Designing a nanobody against a DUF306 protein

How does a binder hold on to a surface that mixes exposed backbone, greasy side chains and charges? Backbone needs hydrogen-bond partners, nonpolar groups need a close fit, and charges are costly to pull out of water. Our site, on a DUF306 domain-containing protein from Intrasporangiaceae, presents all of these across its strands, loops and helix.

Target sequence: MGDELSGTAWTVVELSGEPTQEPRPQVRFGEDGRVSGTTGVNRLIGTYAVDADGLLDLKGATTLMAGPEAAMRQESALLRAIGAPVPFTLSADRLELAAPDGSVGVVLVPAAGDPVLV

Starting nanobody: EVQLLESGGGLVQPGGSLRLSCAASGRTSSINAMGWFRQAPGKGREFVATIYWIGDATYYGDSVKGRFTISRDNSKNTAYLQMNSLRAEDTAVYYCAATTKRAFRLSSPDDYDYWGQGTQVTVSS

A model of the two together, with the target as the first chain:
Amino acid sequence: MGDELSGTAWTVVELSGEPTQEPRPQVRFGEDGRVSGTTGVNRLIGTYAVDADGLLDLKGATTLMAGPEAAMRQESALLRAIGAPVPFTLSADRLELAAPDGSVGVVLVPAAGDPVLV
Amino acid sequence: EVQLLESGGGLVQPGGSLRLSCAASGRTSSINAMGWFRQAPGKGREFVATIYWIGDATYYGDSVKGRFTISRDNSKNTAYLQMNSLRAEDTAVYYCAATTKRAFRLSSPDDYDYWGQGTQVTVSS
């Protein structure tokens, strides 16, 4: 039941209530259950699935490359936000992942130059 | 819990080879990556190599790339580090590490939950 995410690509524009800064994280949900992208600093690879409870189960690992402190904090916030399965809300122009306290933890919008068709 | 047991360390001459093994036991189905870090006296832990369960993707520290190869045994929860063309600078205690984290940095020791006791590798003429 994750078919709605398959083949879509997203830019992370908000983490933990704070706007992201360039270079922004990007996430692509592949049709084979794989996820790929960038944290803004490092390459991200992993898998995704929607579990039986409707939670987004995202697993991901990054390479380690030193970057500016703000970009490294942004990477860390992303990794924390996907550290457990989370509720999500998907619309044509927005993907939101919940934080553990029930607030919006991650906001994503369609990646630049990648049309998102409903 | 996961327990890790390293073997294969020892004394070797420059240019020689060693193969390290790390056997995982316990709740091994939750492991997402296994790797190796090393620590020379007076230094912090240095990333050596890791293998990520997704796609069996392998990653290496710059100082060992091209000389070391990490692999795993599909049926035994064991990772191997083949160390070729060894140099004096490779002398260190080598620690096997594993992570069960769902989101992590492959080369950061802080992201690995489980550690072996270490095995000494000494490269000396």

All structures and all effects on binding here are computed rather than measured. Mutations are always in the binder, and numbering is sequential along each chain, not by an antibody scheme.

Trial 1. What happens if we change G to I at position 55, A to L at position 57 and A to F at position 103?

Prediction: The variant scores far above the start and becomes the running best. In the binder's CDR2 loop, G55 and A57 only grazed target R34 and I45, whereas I55 and L57 rest against them. In CDR3, A103 touched target helix residues L79 and I82; F103 also reaches target L44, L58, K59, G60 and G83. Larger nonpolar side chains probably fill empty space, though we cannot divide the credit among them.

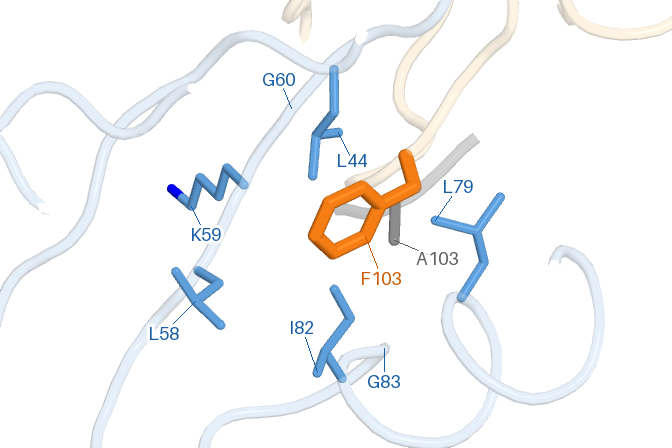
A to F at position 103, with the old side chain gray, the new one orange and target residues, including L44, L58, L79 and I82, blue. The close-ups each come from a single predicted structure, whose polar contacts are dashed; some don't hold up in repeat predictions, and the text doesn't count them.

Trial 2. What about Y to F at position 52, L to R at position 106 and S to D at position 108?

Prediction: The combination is predicted to be deleterious and is set aside. Binder F52 keeps the ring contacts with target G46, G60 and A61 but, lacking a hydroxyl, loses hydrogen bonds to the backbone of target K59 and G60. Binder R106 retains a backbone bond to target T62 while giving up leucine's packing on A61 and T62. Position 108 touches target L64 either way.

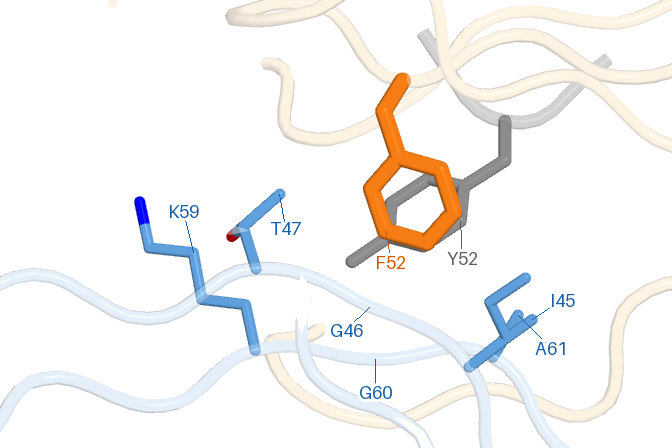
Y to F at position 52, beside target G46, K59, G60 and A61.

Trial 3. Suppose we pair I to S at position 54 with L to R at position 106?

Prediction: This pair scores far below the running best. Binder I54 lay against target T47, which the smaller serine hardly reaches, and R106 again loses leucine's contacts. Reduced nonpolar packing is a plausible cause, although it does not readily explain so large a drop.

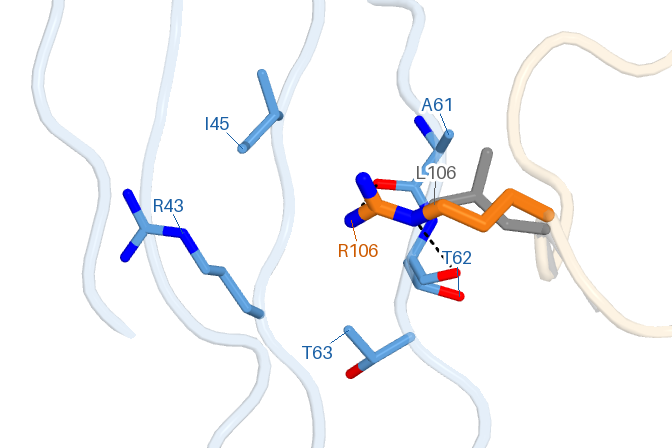
L to R at position 106, near target R43, A61 and T62.

Trial 4. How do Y to F at position 52, I to S at position 54 and L to R at position 106 fare together?

Prediction: Predicted affinity decreases, and the running best stands. The tyrosine's hydrogen bonds disappear and contact between position 54 and target T47 fades, though binder R106 does lean on target A61. The penalty is milder than in trial 3, so F52 is apparently not harmful in every setting.

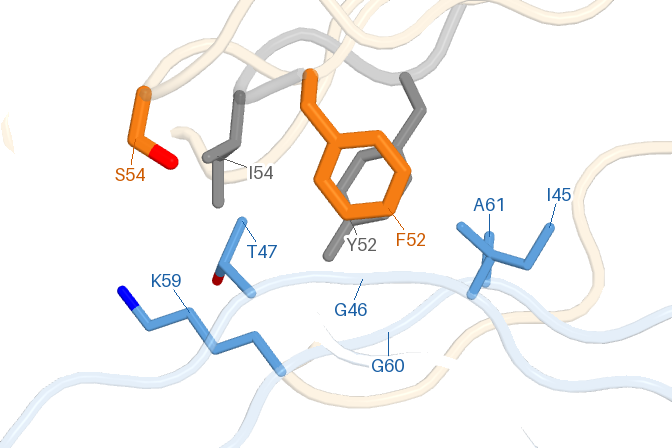
Y to F at position 52 and I to S at position 54, with target G46, T47 and G60.

Trial 5. What follows from I to L at position 55, F to H at position 103 and F to V at position 104?

Prediction: The variant scores far below the running best. It cannot be placed reliably on the target, so we can reason only from the old contacts. Binder F103 occupied a largely hydrophobic pocket, which may suit polar histidine poorly. Packing of I55 on target R34, or of F104 on target A61, could also suffer.

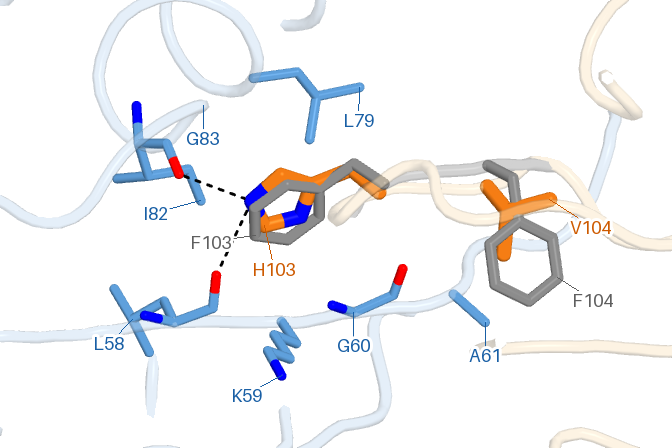
F to H at position 103 and F to V at position 104, with target L58, A61, L79 and I82.

Trial 6. And Y to H at position 52, R to Y at position 102 and F to G at position 103?

Prediction: These mutations are predicted to be strongly deleterious, and no dependable complex emerges. Binder R102 formed a salt bridge with target D57 and hydrogen bonds to the backbone of target L58 and G83. Tyrosine lacks that charge, glycine at 103 would vacate the pocket, and histidine shortens the reach of position 52. Any of these might contribute.

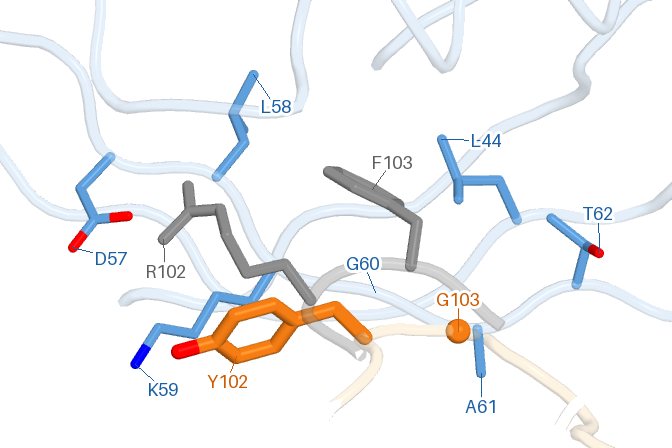
R to Y at position 102 and F to G at position 103, overlaid on the earlier complex near target L44, D57 and L58.

Trial 7. What do you expect from just Y to F at position 52 and L to R at position 106?

Prediction: The pair scores below the running best. Position 52 again loses its hydrogen bonds, and binder R106, while touching target A61, sits near the positive charge of target R43. Repulsion may play a part, but that close approach is absent from the earlier R106 models.

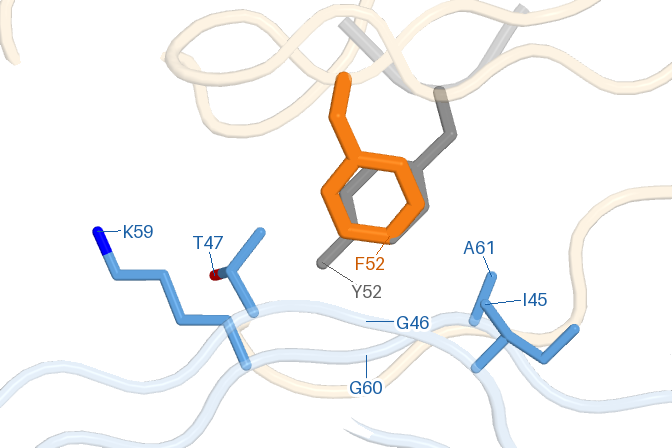
Y to F at position 52, facing target G46, K59, G60 and A61.

Trial 8. What if Y to F at position 52 comes with I to S at position 54?

Prediction: The change is predicted to be neutral, and we keep the running best. The hydroxyl's bonds and the I54 packing are lost, perhaps offset as binder I55 meets target T47 and the backbone of binder D56 bonds to target R34. Trial 4 differs only by R106, which points to arginine as the liability there.

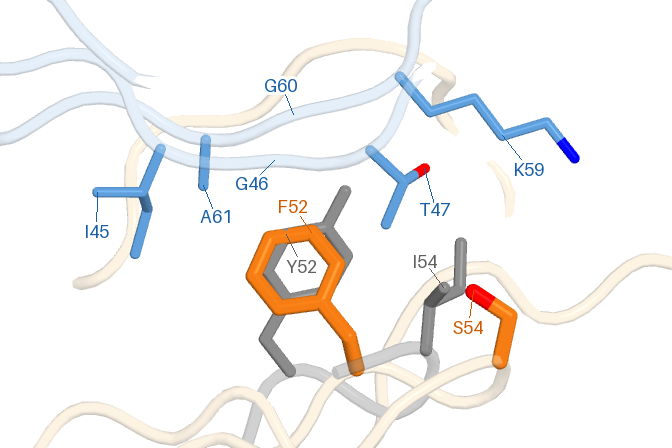
Y to F at position 52 and I to S at position 54, alongside target I45, G46, T47 and G60.

Trial 9. Where do Y to F at position 52, Y to V at position 59 and L to R at position 106 take us?

Prediction: Predicted affinity increases, and all three mutations enter the running best. Binder Y59 only brushed target T63, and V59 only brushes target I45. Yet valine is the sole difference from trial 7, so it earns the credit in this background. Its own contacts do not explain why. Perhaps the smaller side chain lets its neighbours settle: binder F52 now also reaches target T47, and R106 lies against target A61 and T62.

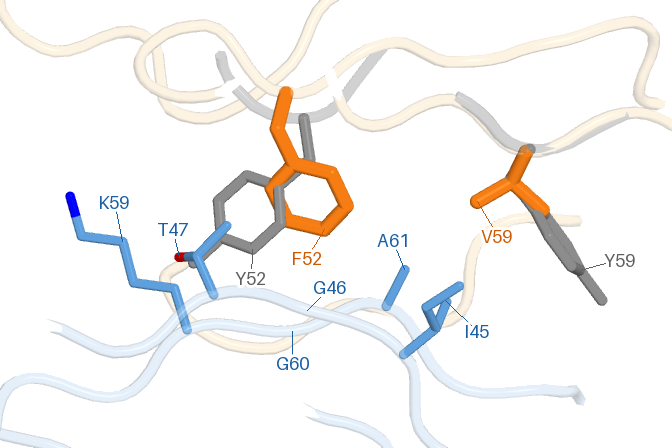
Y to F at position 52 and Y to V at position 59, with the binders superimposed near target I45, T47 and A61.

Trial 10. How about F to I at position 52, R to T at position 102 and S to V at position 108?

Prediction: The result falls far below the running best, with no trustworthy binding arrangement. Threonine is short and uncharged, so it cannot reproduce the salt bridge from binder R102 to target D57. Losing the flat F52 ring over target G46 and G60 may matter too, and valine's effect beside target L64 cannot be separated out.

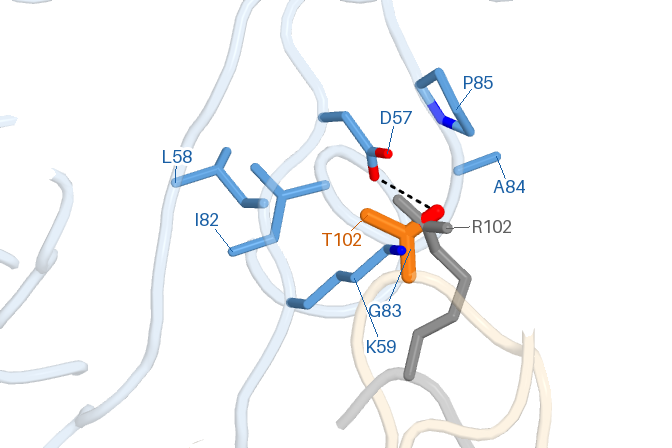
R to T at position 102, near target D57, L58 and G83.

Trial 11. What comes of F to N at position 52 and L to T at position 57?

Prediction: Predicted affinity decreases sharply, and the binder's placement is uncertain. Binder F52 covered target G46, T47, G60 and A61, while L57 met target R34, I45 and G46. Smaller, more polar residues probably cover this strand surface less well.

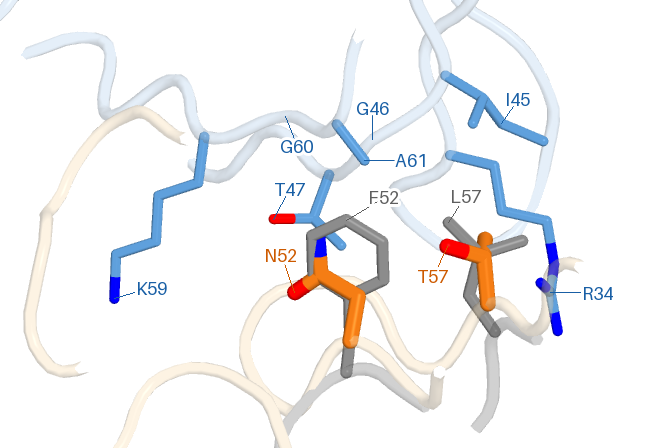
F to N at position 52 and L to T at position 57, overlaid on the earlier complex by target R34, I45, G46 and G60.

Trial 12. Consider N to P at position 32, L to R at position 57 and V to G at position 59. Which way does it go?

Prediction: The set is predicted to be strongly deleterious and yields no reliable structure. Binder N32 and V59 had only glancing contacts with target K59 and I45, but proline and glycine can alter backbone shape and flexibility. Arginine at 57 would also replace nonpolar packing with a positive charge near target R34.

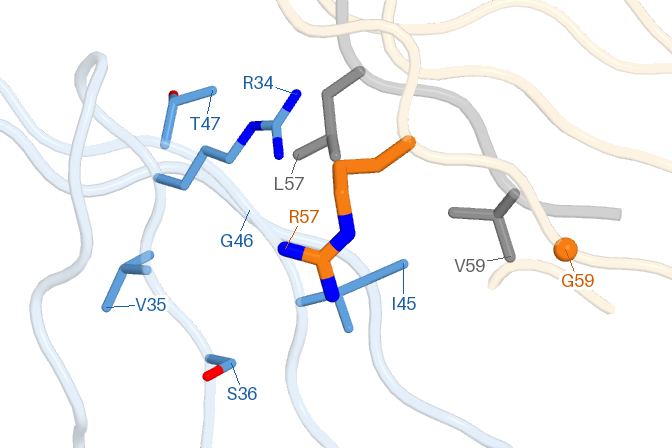
L to R at position 57 and V to G at position 59, with target R34, I45 and G46.

Trial 13. What if L to R at position 57 accompanies F to I at position 104?

Prediction: This variant scores far below the running best, again without a credible complex. Suspicion of binder R57 grows, though it is not isolated. Binder F104 lay on target G60 and A61 and paired its backbone with target G60 and T62. Isoleucine can make such bonds too, but its branching close to the backbone may disturb the fit.

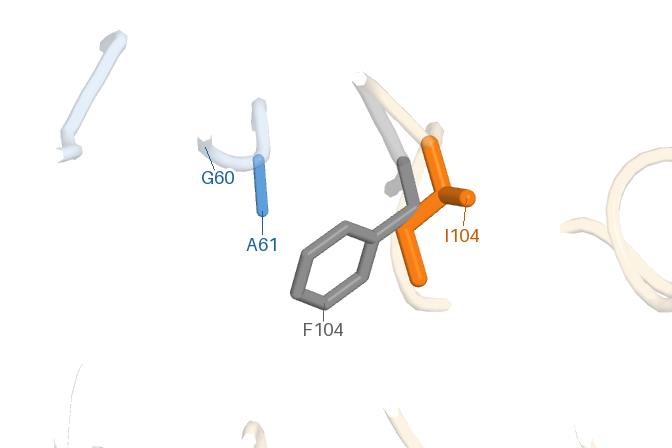
F to I at position 104, beside target G60 and A61.

Trial 14. What is the effect of I to S at position 54 with S to D at position 108?

Prediction: The pair is predicted to be beneficial and joins the running best. By this stage binder I54 has no stable target contact, so there is little packing to lose; serine just skims target T47. Binder D108 rests on target L64, as S108 did. Polar residues may suit these margins, but the contacts offer no clear explanation.

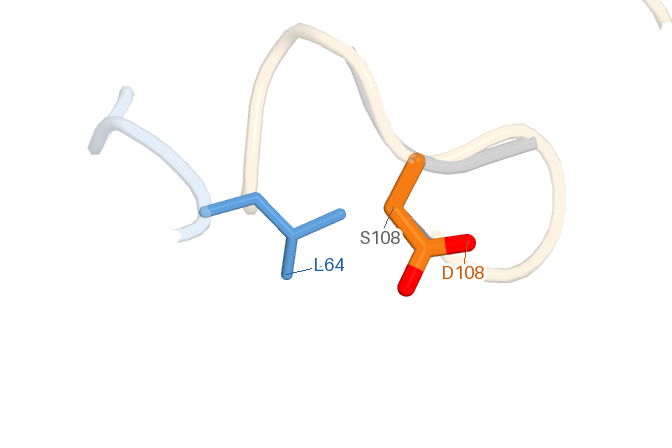
S to D at position 108, next to target L64.

Trial 15. What about L to I at position 57, R to K at position 102 and R to L at position 105?

Prediction: Predicted affinity decreases greatly, and the new contacts cannot be trusted. Lysine keeps the charge of binder R102 but lacks its broad guanidinium group, which may be needed to engage target D57, L58 and G83 together. Altered packing of position 57 on target I45, or of position 105 on target L64, could also be responsible.

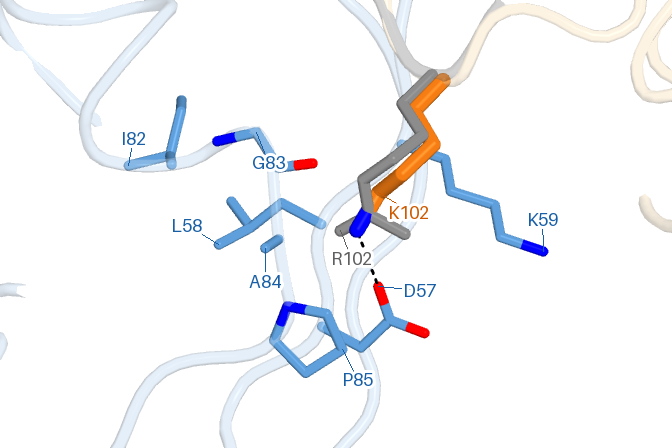
R to K at position 102, among target D57, L58, K59 and G83.

The best design overall comes from trial 14 and scores far above the start. It carries F52, S54, I55, L57, V59, F103, R106 and D108.

Final sequence: EVQLLESGGGLVQPGGSLRLSCAASGRTSSINAMGWFRQAPGKGREFVATIFWSIDLTVYGDSVKGRFTISRDNSKNTAYLQMNSLRAEDTAVYYCAATTKRFFRRSDPDDYDYWGQGTQVTVSS

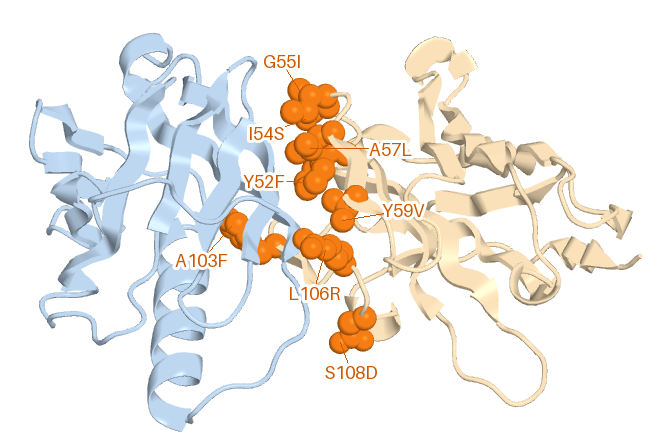
The whole final complex, with the target pale blue, the binder pale orange and side chains that differ from the start as orange spheres.

So what does this target want? In CDR3, the predictions favor arginine at 102 facing target D57, a large hydrophobic ring at 103 between the target's strands and helix, and backbone pairing from binder F104 and position 106 along target G60 to T62. In CDR2, they favor an aromatic ring at 52, substantial aliphatic side chains at 55 and 57 and, alongside F52 and R106, valine over tyrosine at 59. Positions 54 and 108 can be polar in the final setting.

The predictions disfavor combinations that replace binder R102, remove the rings at 52, 103 or 104, or make 57 or 103 polar, although none of these mutations was examined alone. Binder R106 also calls for care, since it appears in an improved design only when V59 is present.